Target, an EboA domain-containing protein: MKEPAREWLAQAVRQVEADPYAIHRLFAQAERRGGPGARRALLKALGGDHAVIRKLYERGDTGERLAILSALPELDLGPAAVDLVEDALRANDARLVAAALGPYGSAWLDD

Starting design, a 72-residue minibinder: ESALERADRLYHRYKRSGDTSPTGRILIRALKRLEDALRRGEIEDDDTRDHLSDVLDHIERRFERRLRRRRR

The two are predicted to dock like this:
Amino acid sequence: MKEPAREWLAQAVRQVEADPYAIHRLFAQAERRGGPGARRALLKALGGDHAVIRKLYERGDTGERLAILSALPELDLGPAAVDLVEDALRANDARLVAAALGPYGSAWLDD
Amino acid sequence: ESALERADRLYHRYKRSGDTSPTGRILIRALKRLEDALRRGEIEDDDTRDHLSDVLDHIERRFERRLRRRRR
């Protein structure tokens, strides 16, 4: 990771830690500004705020949705994000379907 | 067996099982989406392909448990 991207990401993480709603400005630019892994770092800084995560998912493009689904096991949500997993399972995009059945979905979907 | 061949086999097996439960319908639909994407060459990267095996394992395990419960 380049030094300016690392600095951007460190500041963005601090902003999300101080105010969860800052993630709505930062998440869309995270890959461009902070590089690979920046979206995951911002989600980890946000933590288990299901309402914010759900809005972020609803507004996100495919790449943002995939990042959210893959980060779910790390967000300490328990079963709270099963609605996102179910939404992803109904998607026409097979990448979202596959991501829905990652470790979180496998653990928390009702059989 | 390729991922495409496996997805096709599981889809037909579980579709024929007659499971009309909400969970069963979701998993059968997921298999169909994965099969169609594989047939069209729309699964583009190695990481997703590696995860497909785990996904198919999960679906198969869940459905086989459901089928065993029906037979008992």

The site runs from target Leu89 to Asp111. Its middle is a nonpolar helical surface made of Ala94, Val97, Ala98, Ala99 and Leu101. Leu89, Arg90 and the loop around Asn92 form one edge, while Ser106 and the Leu109–Asp111 tail form the other. The binder meets it mainly with its second and third helices. Residues numbered above 72 always belong to the target, and lower numbers are the binder's unless stated otherwise.

Every structure here is predicted, and every binding verdict is computed from those structures rather than measured. Each mutant is made from, and compared with, the best design so far, called the parent.

Per the model, Leu34→Gly probably lowers affinity for the target. Leu34 sits in helix 2 and rests against target Ala98, whereas the mutant has no reliable docked position. Glycine removes that nonpolar contact and tends to loosen helices, so either effect could be responsible.

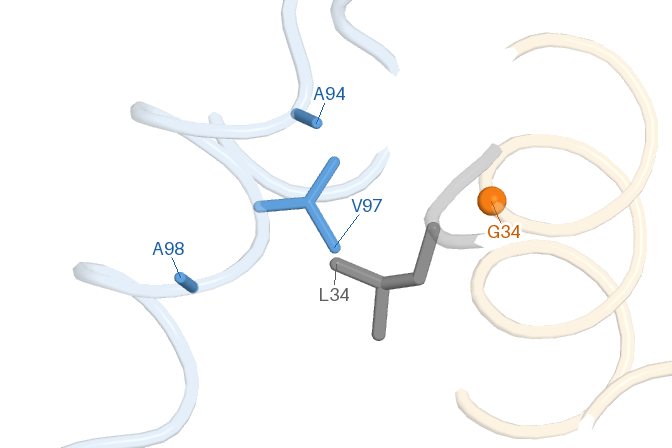
Leu34→Gly beside target Ala94, Val97 and Ala98, with the old side chain in gray, the new one in orange and target residues in blue. These views use one predicted model apiece and draw its polar contacts as dashes; the description keeps to bonds found in a majority of the models.

Relative to the parent, Arg33→Tyr, Leu34→Arg and Arg69→Leu make the predicted interaction weaker. In the parent, Arg33 hydrogen-bonds to target Asn92, Leu34 covers Ala98, and Arg69 in helix 3 has no consistent partner. The mutant cannot be placed with confidence. A charge facing nonpolar Ala98 is a plausible problem, though it is not tested separately.

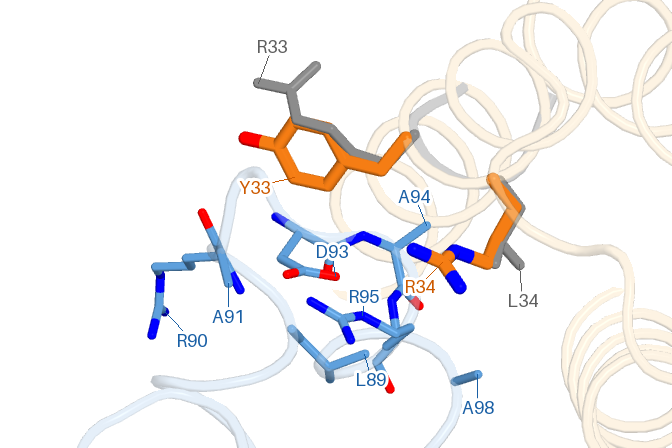
Leu34→Arg and Arg33→Tyr, overlaid on the parent's pose, near target Leu89, Arg90, Ala94 and Ala98.

For binding to the target, the combination of Thr23→Asn, Ala37→Asp and Val55→Leu is predicted to be strongly detrimental. In helix 2, the parent's Thr23 meets target Asp111 and Ala37 grazes Ala94, while Val55 in helix 3 lies against Ala98 and Leu101. No trustworthy complex emerges for the mutant. Leucine may crowd the central helix, and aspartate may be poorly accommodated beside Ala94.

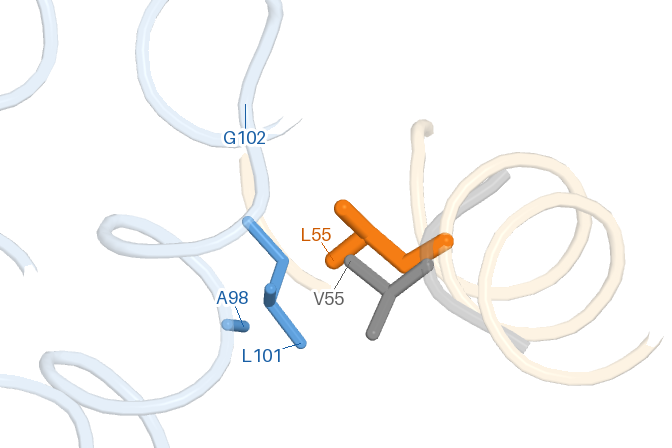
Val55→Leu, overlaid on the parent's pose, with target Ala98, Leu101 and Gly102.

Taken as a whole, the His51→Leu, Val55→Ala and His58→Ala mutant may well bind more tightly in the model, and it becomes the parent. All three positions are in helix 3. His51 has no regular contact, but Leu51 reaches target Ala98 and Ala99. Ala55 keeps the contact with Leu101, while Ala58 gives up histidine's hydrogen bond to Ser106. Elsewhere, Thr23 leaves Asp111 and Arg29 loses its bond to the Leu89 backbone. Better nonpolar fit may outweigh these losses, but the credit belongs to the set.

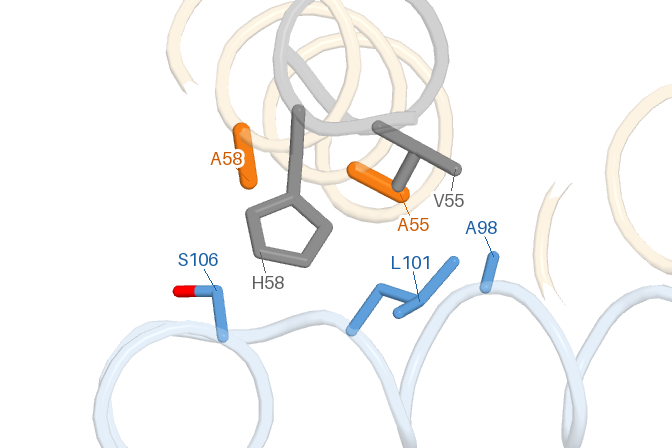
Val55→Ala and His58→Ala opposite target Ala98, Leu101 and Ser106.

With Ala30→Met, Arg33→Lys and Leu51→Asn, binding is expected to fall sharply relative to the parent. Ala30 in helix 2 lies just within reach of target Leu89 and Val97, Arg33 bonds to Asn92, and Leu51 covers Ala98 and Ala99. The mutant's placement is too uncertain to read contacts from. Methionine may lack room, and asparagine is a polar substitute at a nonpolar spot.

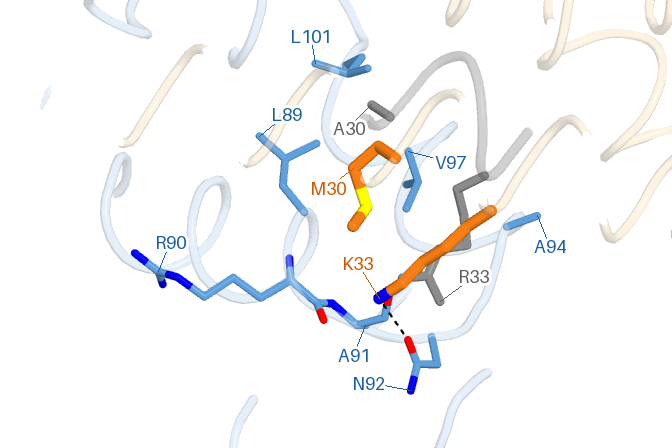
Arg33→Lys and Ala30→Met near target Leu89, Asn92, Val97 and Leu101.

Arg33→Lys on its own is a keeper, with better predicted binding, and is carried forward. Arginine concentrates its contacts on target Asn92, whereas lysine hydrogen-bonds to the backbone of Leu89, Arg90 and Ala91. Carbonyls at the end of a helix are good partners for an ammonium group, and the slimmer side chain may also fit this corner more easily.

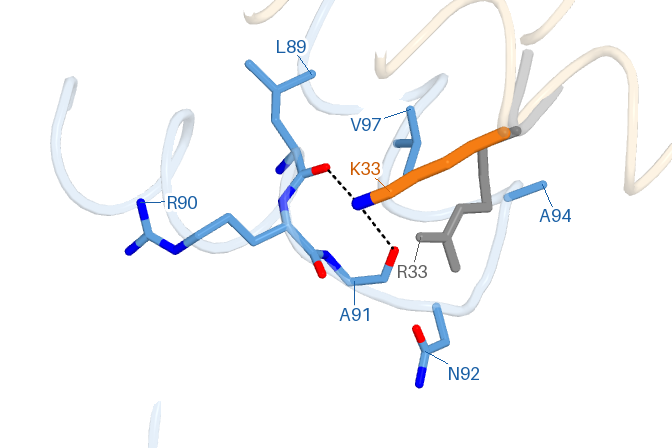
Arg33→Lys beside target Leu89, Arg90, Ala91 and Asn92.

According to the model, Leu34→Met, Ala37→Leu and Leu51→Pro probably lower affinity a great deal. Leu34 in this parent contacts target Ala94, Val97 and Ala98, of which methionine retains only Val97. Pro51 loses Ala99 and only brushes Ala98, and the salt bridge from Arg65 to Asp110 disappears. New contacts, including Leu37 against Asp93 and Ala94, do not compensate. Thinner central packing and a proline within helix 3 are both likely costs.

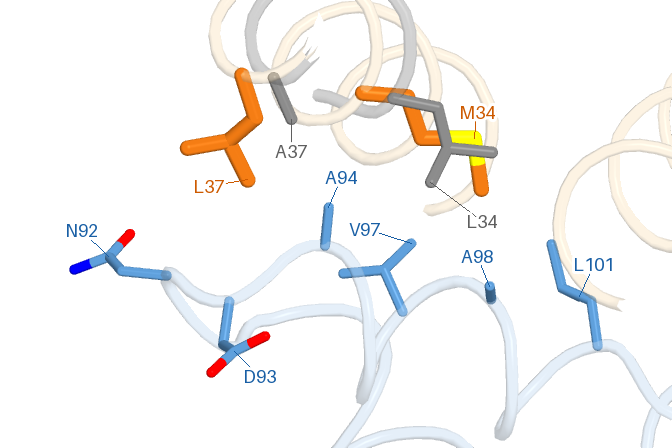
Leu34→Met and Ala37→Leu with target Asp93, Ala94, Val97 and Ala98.

Compared with the parent, Ile26→Met, Leu27→Phe and Ile59→Arg weaken the computed interaction. In helix 2, Met26 still meets target Leu89, and Phe27 extends beyond Leu101 to Leu109 and Asp111. In helix 3, Arg59 trades isoleucine's contact with Leu101 for a bond to the Gly105 backbone and a salt bridge with Asp111. The binder shifts, separating Ala55 from Ala98 and Thr48 from Arg95. Gains at the tail seem to come at the expense of the center.

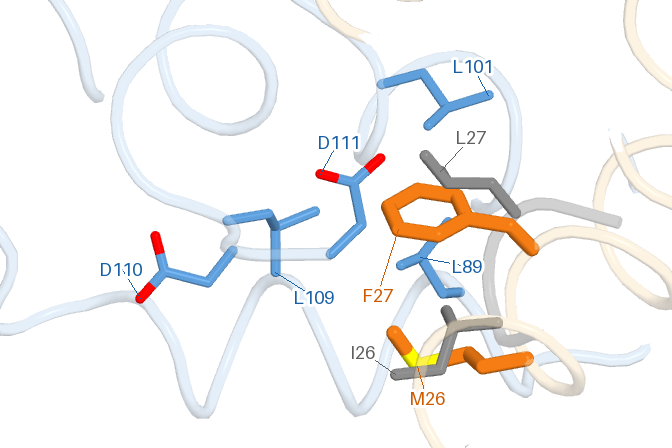
Leu27→Phe and Ile26→Met near target Leu89, Leu101, Leu109 and Asp111.

For predicted binding, Ile26→Gln, Leu34→Val and Leu51→Ala together are very harmful. Gln26 stays against target Leu89, but Val34 reaches only Val97 and Ala51 loses hold of Ala99. Ala55 also comes away from Ala98. The shorter side chains at 34 and 51 probably cannot span the gap to the target's small alanines.

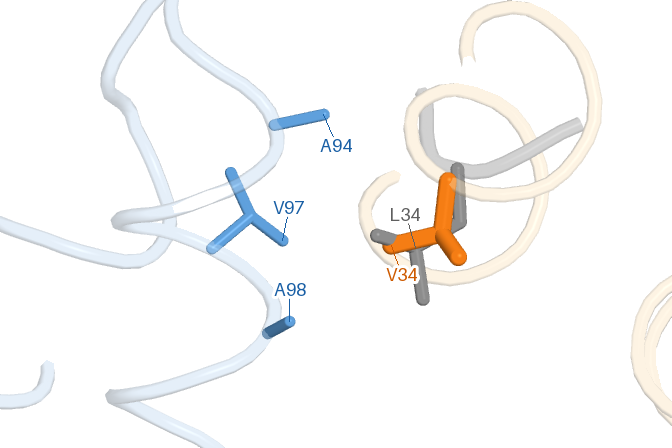
Leu34→Val facing target Ala94, Val97 and Ala98.

Judged as a set, Leu34→Phe, Leu51→Val and Ala55→His may well give much looser binding in the model. The parent's three residues together cover target Ala94, Val97, Ala98, Ala99 and Leu101, and the mutant finds no convincing binding mode. The rings at 34 and 55 may be too bulky, while valine at 51 is shorter than leucine and less suited to a helix.

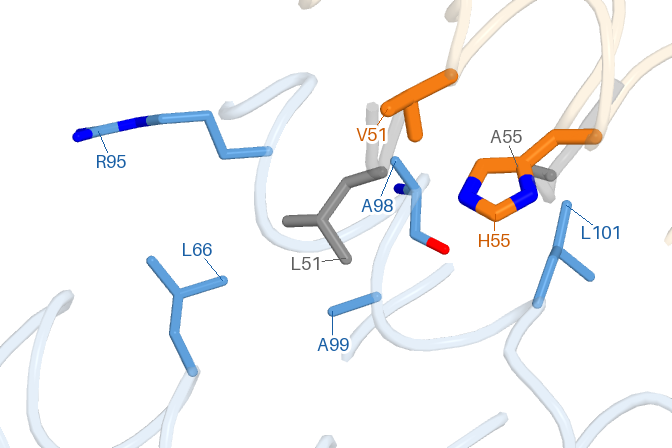
Ala55→His and Leu51→Val near target Arg95, Ala98, Ala99 and Leu101.

Once Ala55→Ser is introduced, binding is expected to drop far below the parent's. Serine keeps alanine's contacts with target Ala98 and Leu101 and adds a hydrogen bond to the Ala98 backbone, so the contacts alone do not explain the loss. One possibility is that burying a hydroxyl costs more in lost hydration than the new bond repays.

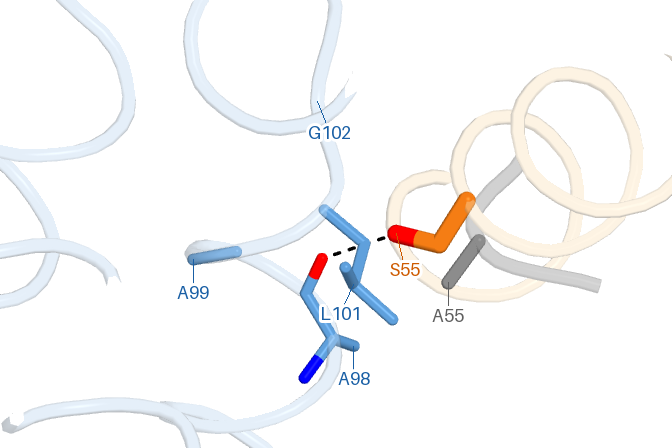
Ala55→Ser against target Ala98, Ala99, Leu101 and Gly102.

Ala30→Gln is one to drop, with much worse predicted binding. Where alanine only skims target Leu89, Val97 and Leu101, glutamine presses on Leu89 and Val97 and bonds to the Leu89 backbone. Lys33 loses its own bond to that backbone. The larger polar side chain may be competing with its neighbor in a space better suited to a methyl group.

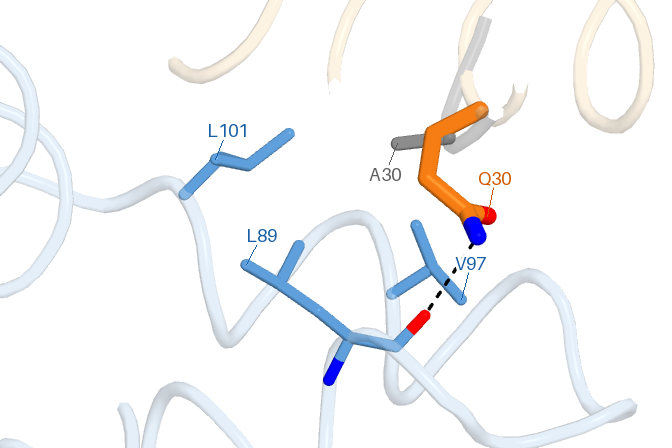
Ala30→Gln among target Leu89, Val97 and Leu101.

Per the model, Leu27→Pro, Leu51→Met and Ile59→Leu probably leave affinity about where it is, so the parent stays. Met51 preserves the contact with target Ala99, and Leu59 the one with Leu101. Pro27 loses Leu101, while Ile26 picks up Leu109. The conservative swaps appear to maintain the nonpolar face, and proline may be tolerated because it falls early in helix 2.

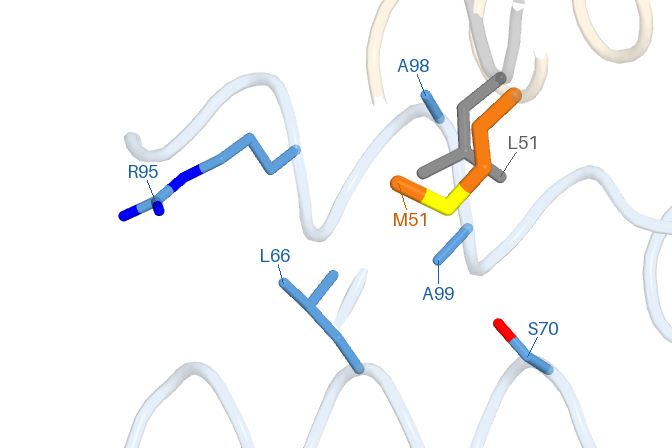
Leu51→Met near target Arg95, Ala98 and Ala99.

Relative to the parent, Thr23→Ala, Lys33→Ile and Arg65→Tyr make the modelled interaction stronger, and all three are carried forward. Ile33 replaces lysine's backbone bonds with packing against target Asn92, Ala94 and Val97, while Arg29 now bonds to the backbone of Leu89 and Arg90. Position 23 loses Leu109 and position 65 loses its Asp110 salt bridge, leaving both with only a glancing contact to Asp111. The binder seems to gain nonpolar coverage while keeping the target's carbonyls satisfied.

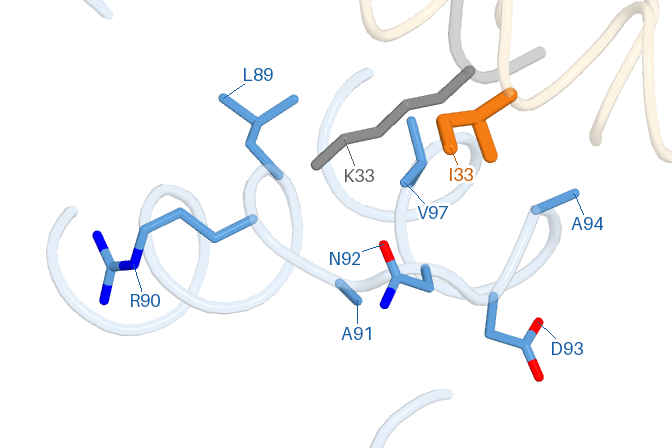
Lys33→Ile beside target Leu89, Asn92, Ala94 and Val97.

For binding, Ala3→Asn, Ala55→Ser and Tyr65→Arg are computed to be highly detrimental. Position 3 in helix 1 has no stable target contact before or after, and Arg65 does not recover its salt bridge. Ser55 again bonds to the backbone of target Ala98, while Ile33 loses Ala94 and Leu51 loses Arg95. Serine is the leading suspect, given its effect alone in the previous parent.

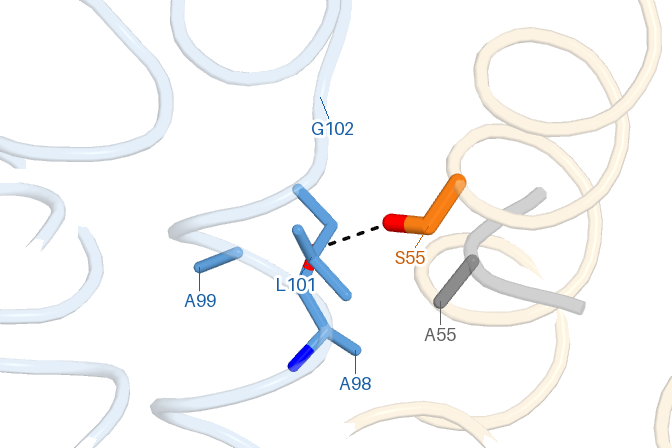
Ala55→Ser with target Ala98, Ala99, Leu101 and Gly102.

Taken alone, Ile33→Lys may well bind far less tightly than the parent, the prediction says. Lysine bonds to the backbone of target Leu89 and Ala91, but isoleucine's packing is gone, Arg29 loses its bonds to Leu89 and Arg90, and Ile26 leaves Leu89. This reversal isolates position 33. Although lysine improves on arginine earlier, isoleucine is preferred here, probably because it covers the nonpolar patch and leaves the carbonyls to Arg29.

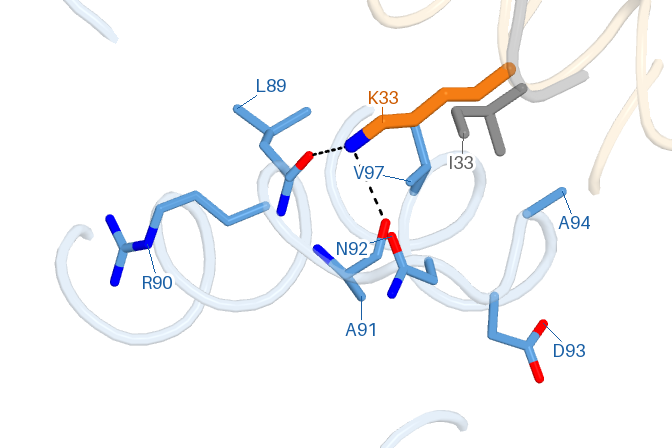
Ile33→Lys near target Leu89, Ala91, Asn92, Ala94 and Val97.

With Leu27→Ile in place, binding is expected to decrease relative to the parent. Leucine's faint contact with target Leu101 disappears. Over in helix 3, Leu51 loses Arg95 and Ala98, and Leu52 also loses Ala98, although Leu34 regains Val97. Branching close to the backbone may subtly change how the two helices sit on the target.

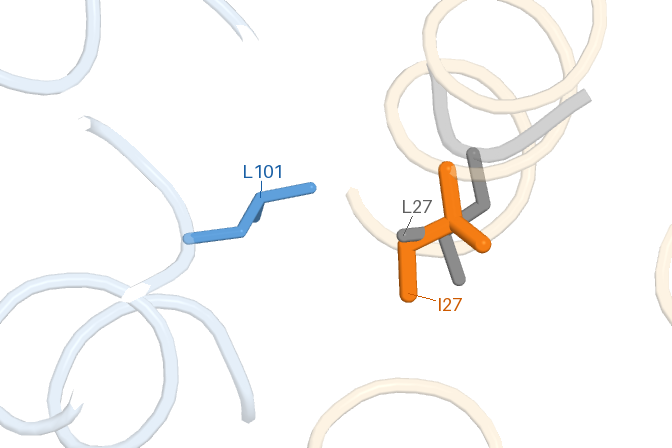
Leu27→Ile next to target Leu101.

The Leu27→Met, Thr48→Met and Leu52→Gly mutant is a discard, predicted to bind much worse. Met27 remains at the fringe of target Leu101. In helix 3, Met48 exchanges threonine's contact with Arg95 for a light touch on Ala98, and Gly52 loses leucine's contact with Ala98 altogether. Loop residue Ile43 gains Ala94 and Arg95, without rescuing the result. Glycine may both leave a cavity and weaken the helix, though its share is not isolated.

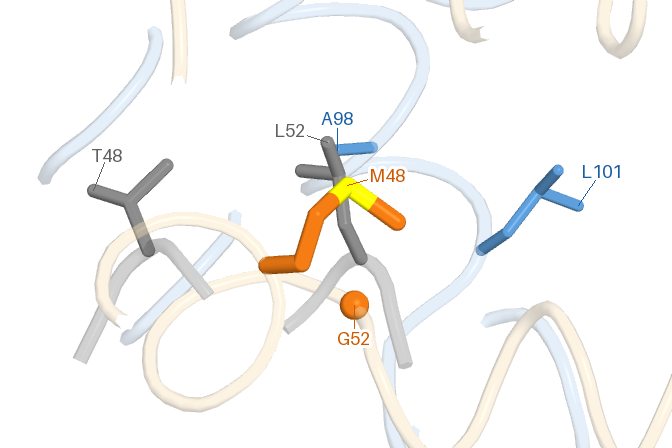
Leu52→Gly and Thr48→Met, with the parent overlaid on the mutant's pose, near target Ala98 and Leu101.

The best design overall carries Thr23→Ala, Arg33→Ile, His51→Leu, Val55→Ala, His58→Ala and Arg65→Tyr. Its interface is confidently modelled, and its predicted binding is far better than that of the starting design.

Final sequence: ESALERADRLYHRYKRSGDTSPAGRILIRALKILEDALRRGEIEDDDTRDLLSDALDAIERRFEYRLRRRRR

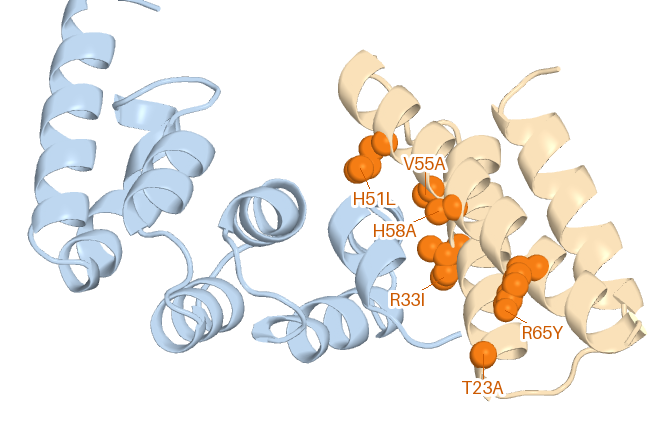
The whole final complex, with the target in pale blue, the binder in pale orange and side chains that differ from the start as orange spheres.

For this target, the predictions favor a close-fitting nonpolar face over the helix from Ala94 to Leu101. Binder helix 2 supplies Ile33 and Leu34 near Ala94, with Ile26 against Leu89. Helix 3 supplies Leu51 and Leu52 around Ala98 and Ile59 against Leu101, with Thr48 beside Arg95. Methionine at 51 and leucine at 59 appear tolerable, at least in combination. Alanine is favored at 30 and 55, and leucine over isoleucine at 27.

Charged side chains suit the edges, where Arg29 bonds to the target backbone from Leu89 to Ala91, and Arg62 holds the backbone of Ser106, Leu109 and Asp110 while pairing with Asp111. The predictions disfavor shortening the central leucines, giving up central packing for contacts at the tail, and putting larger polar side chains at 30 or 55, even when they add a hydrogen bond.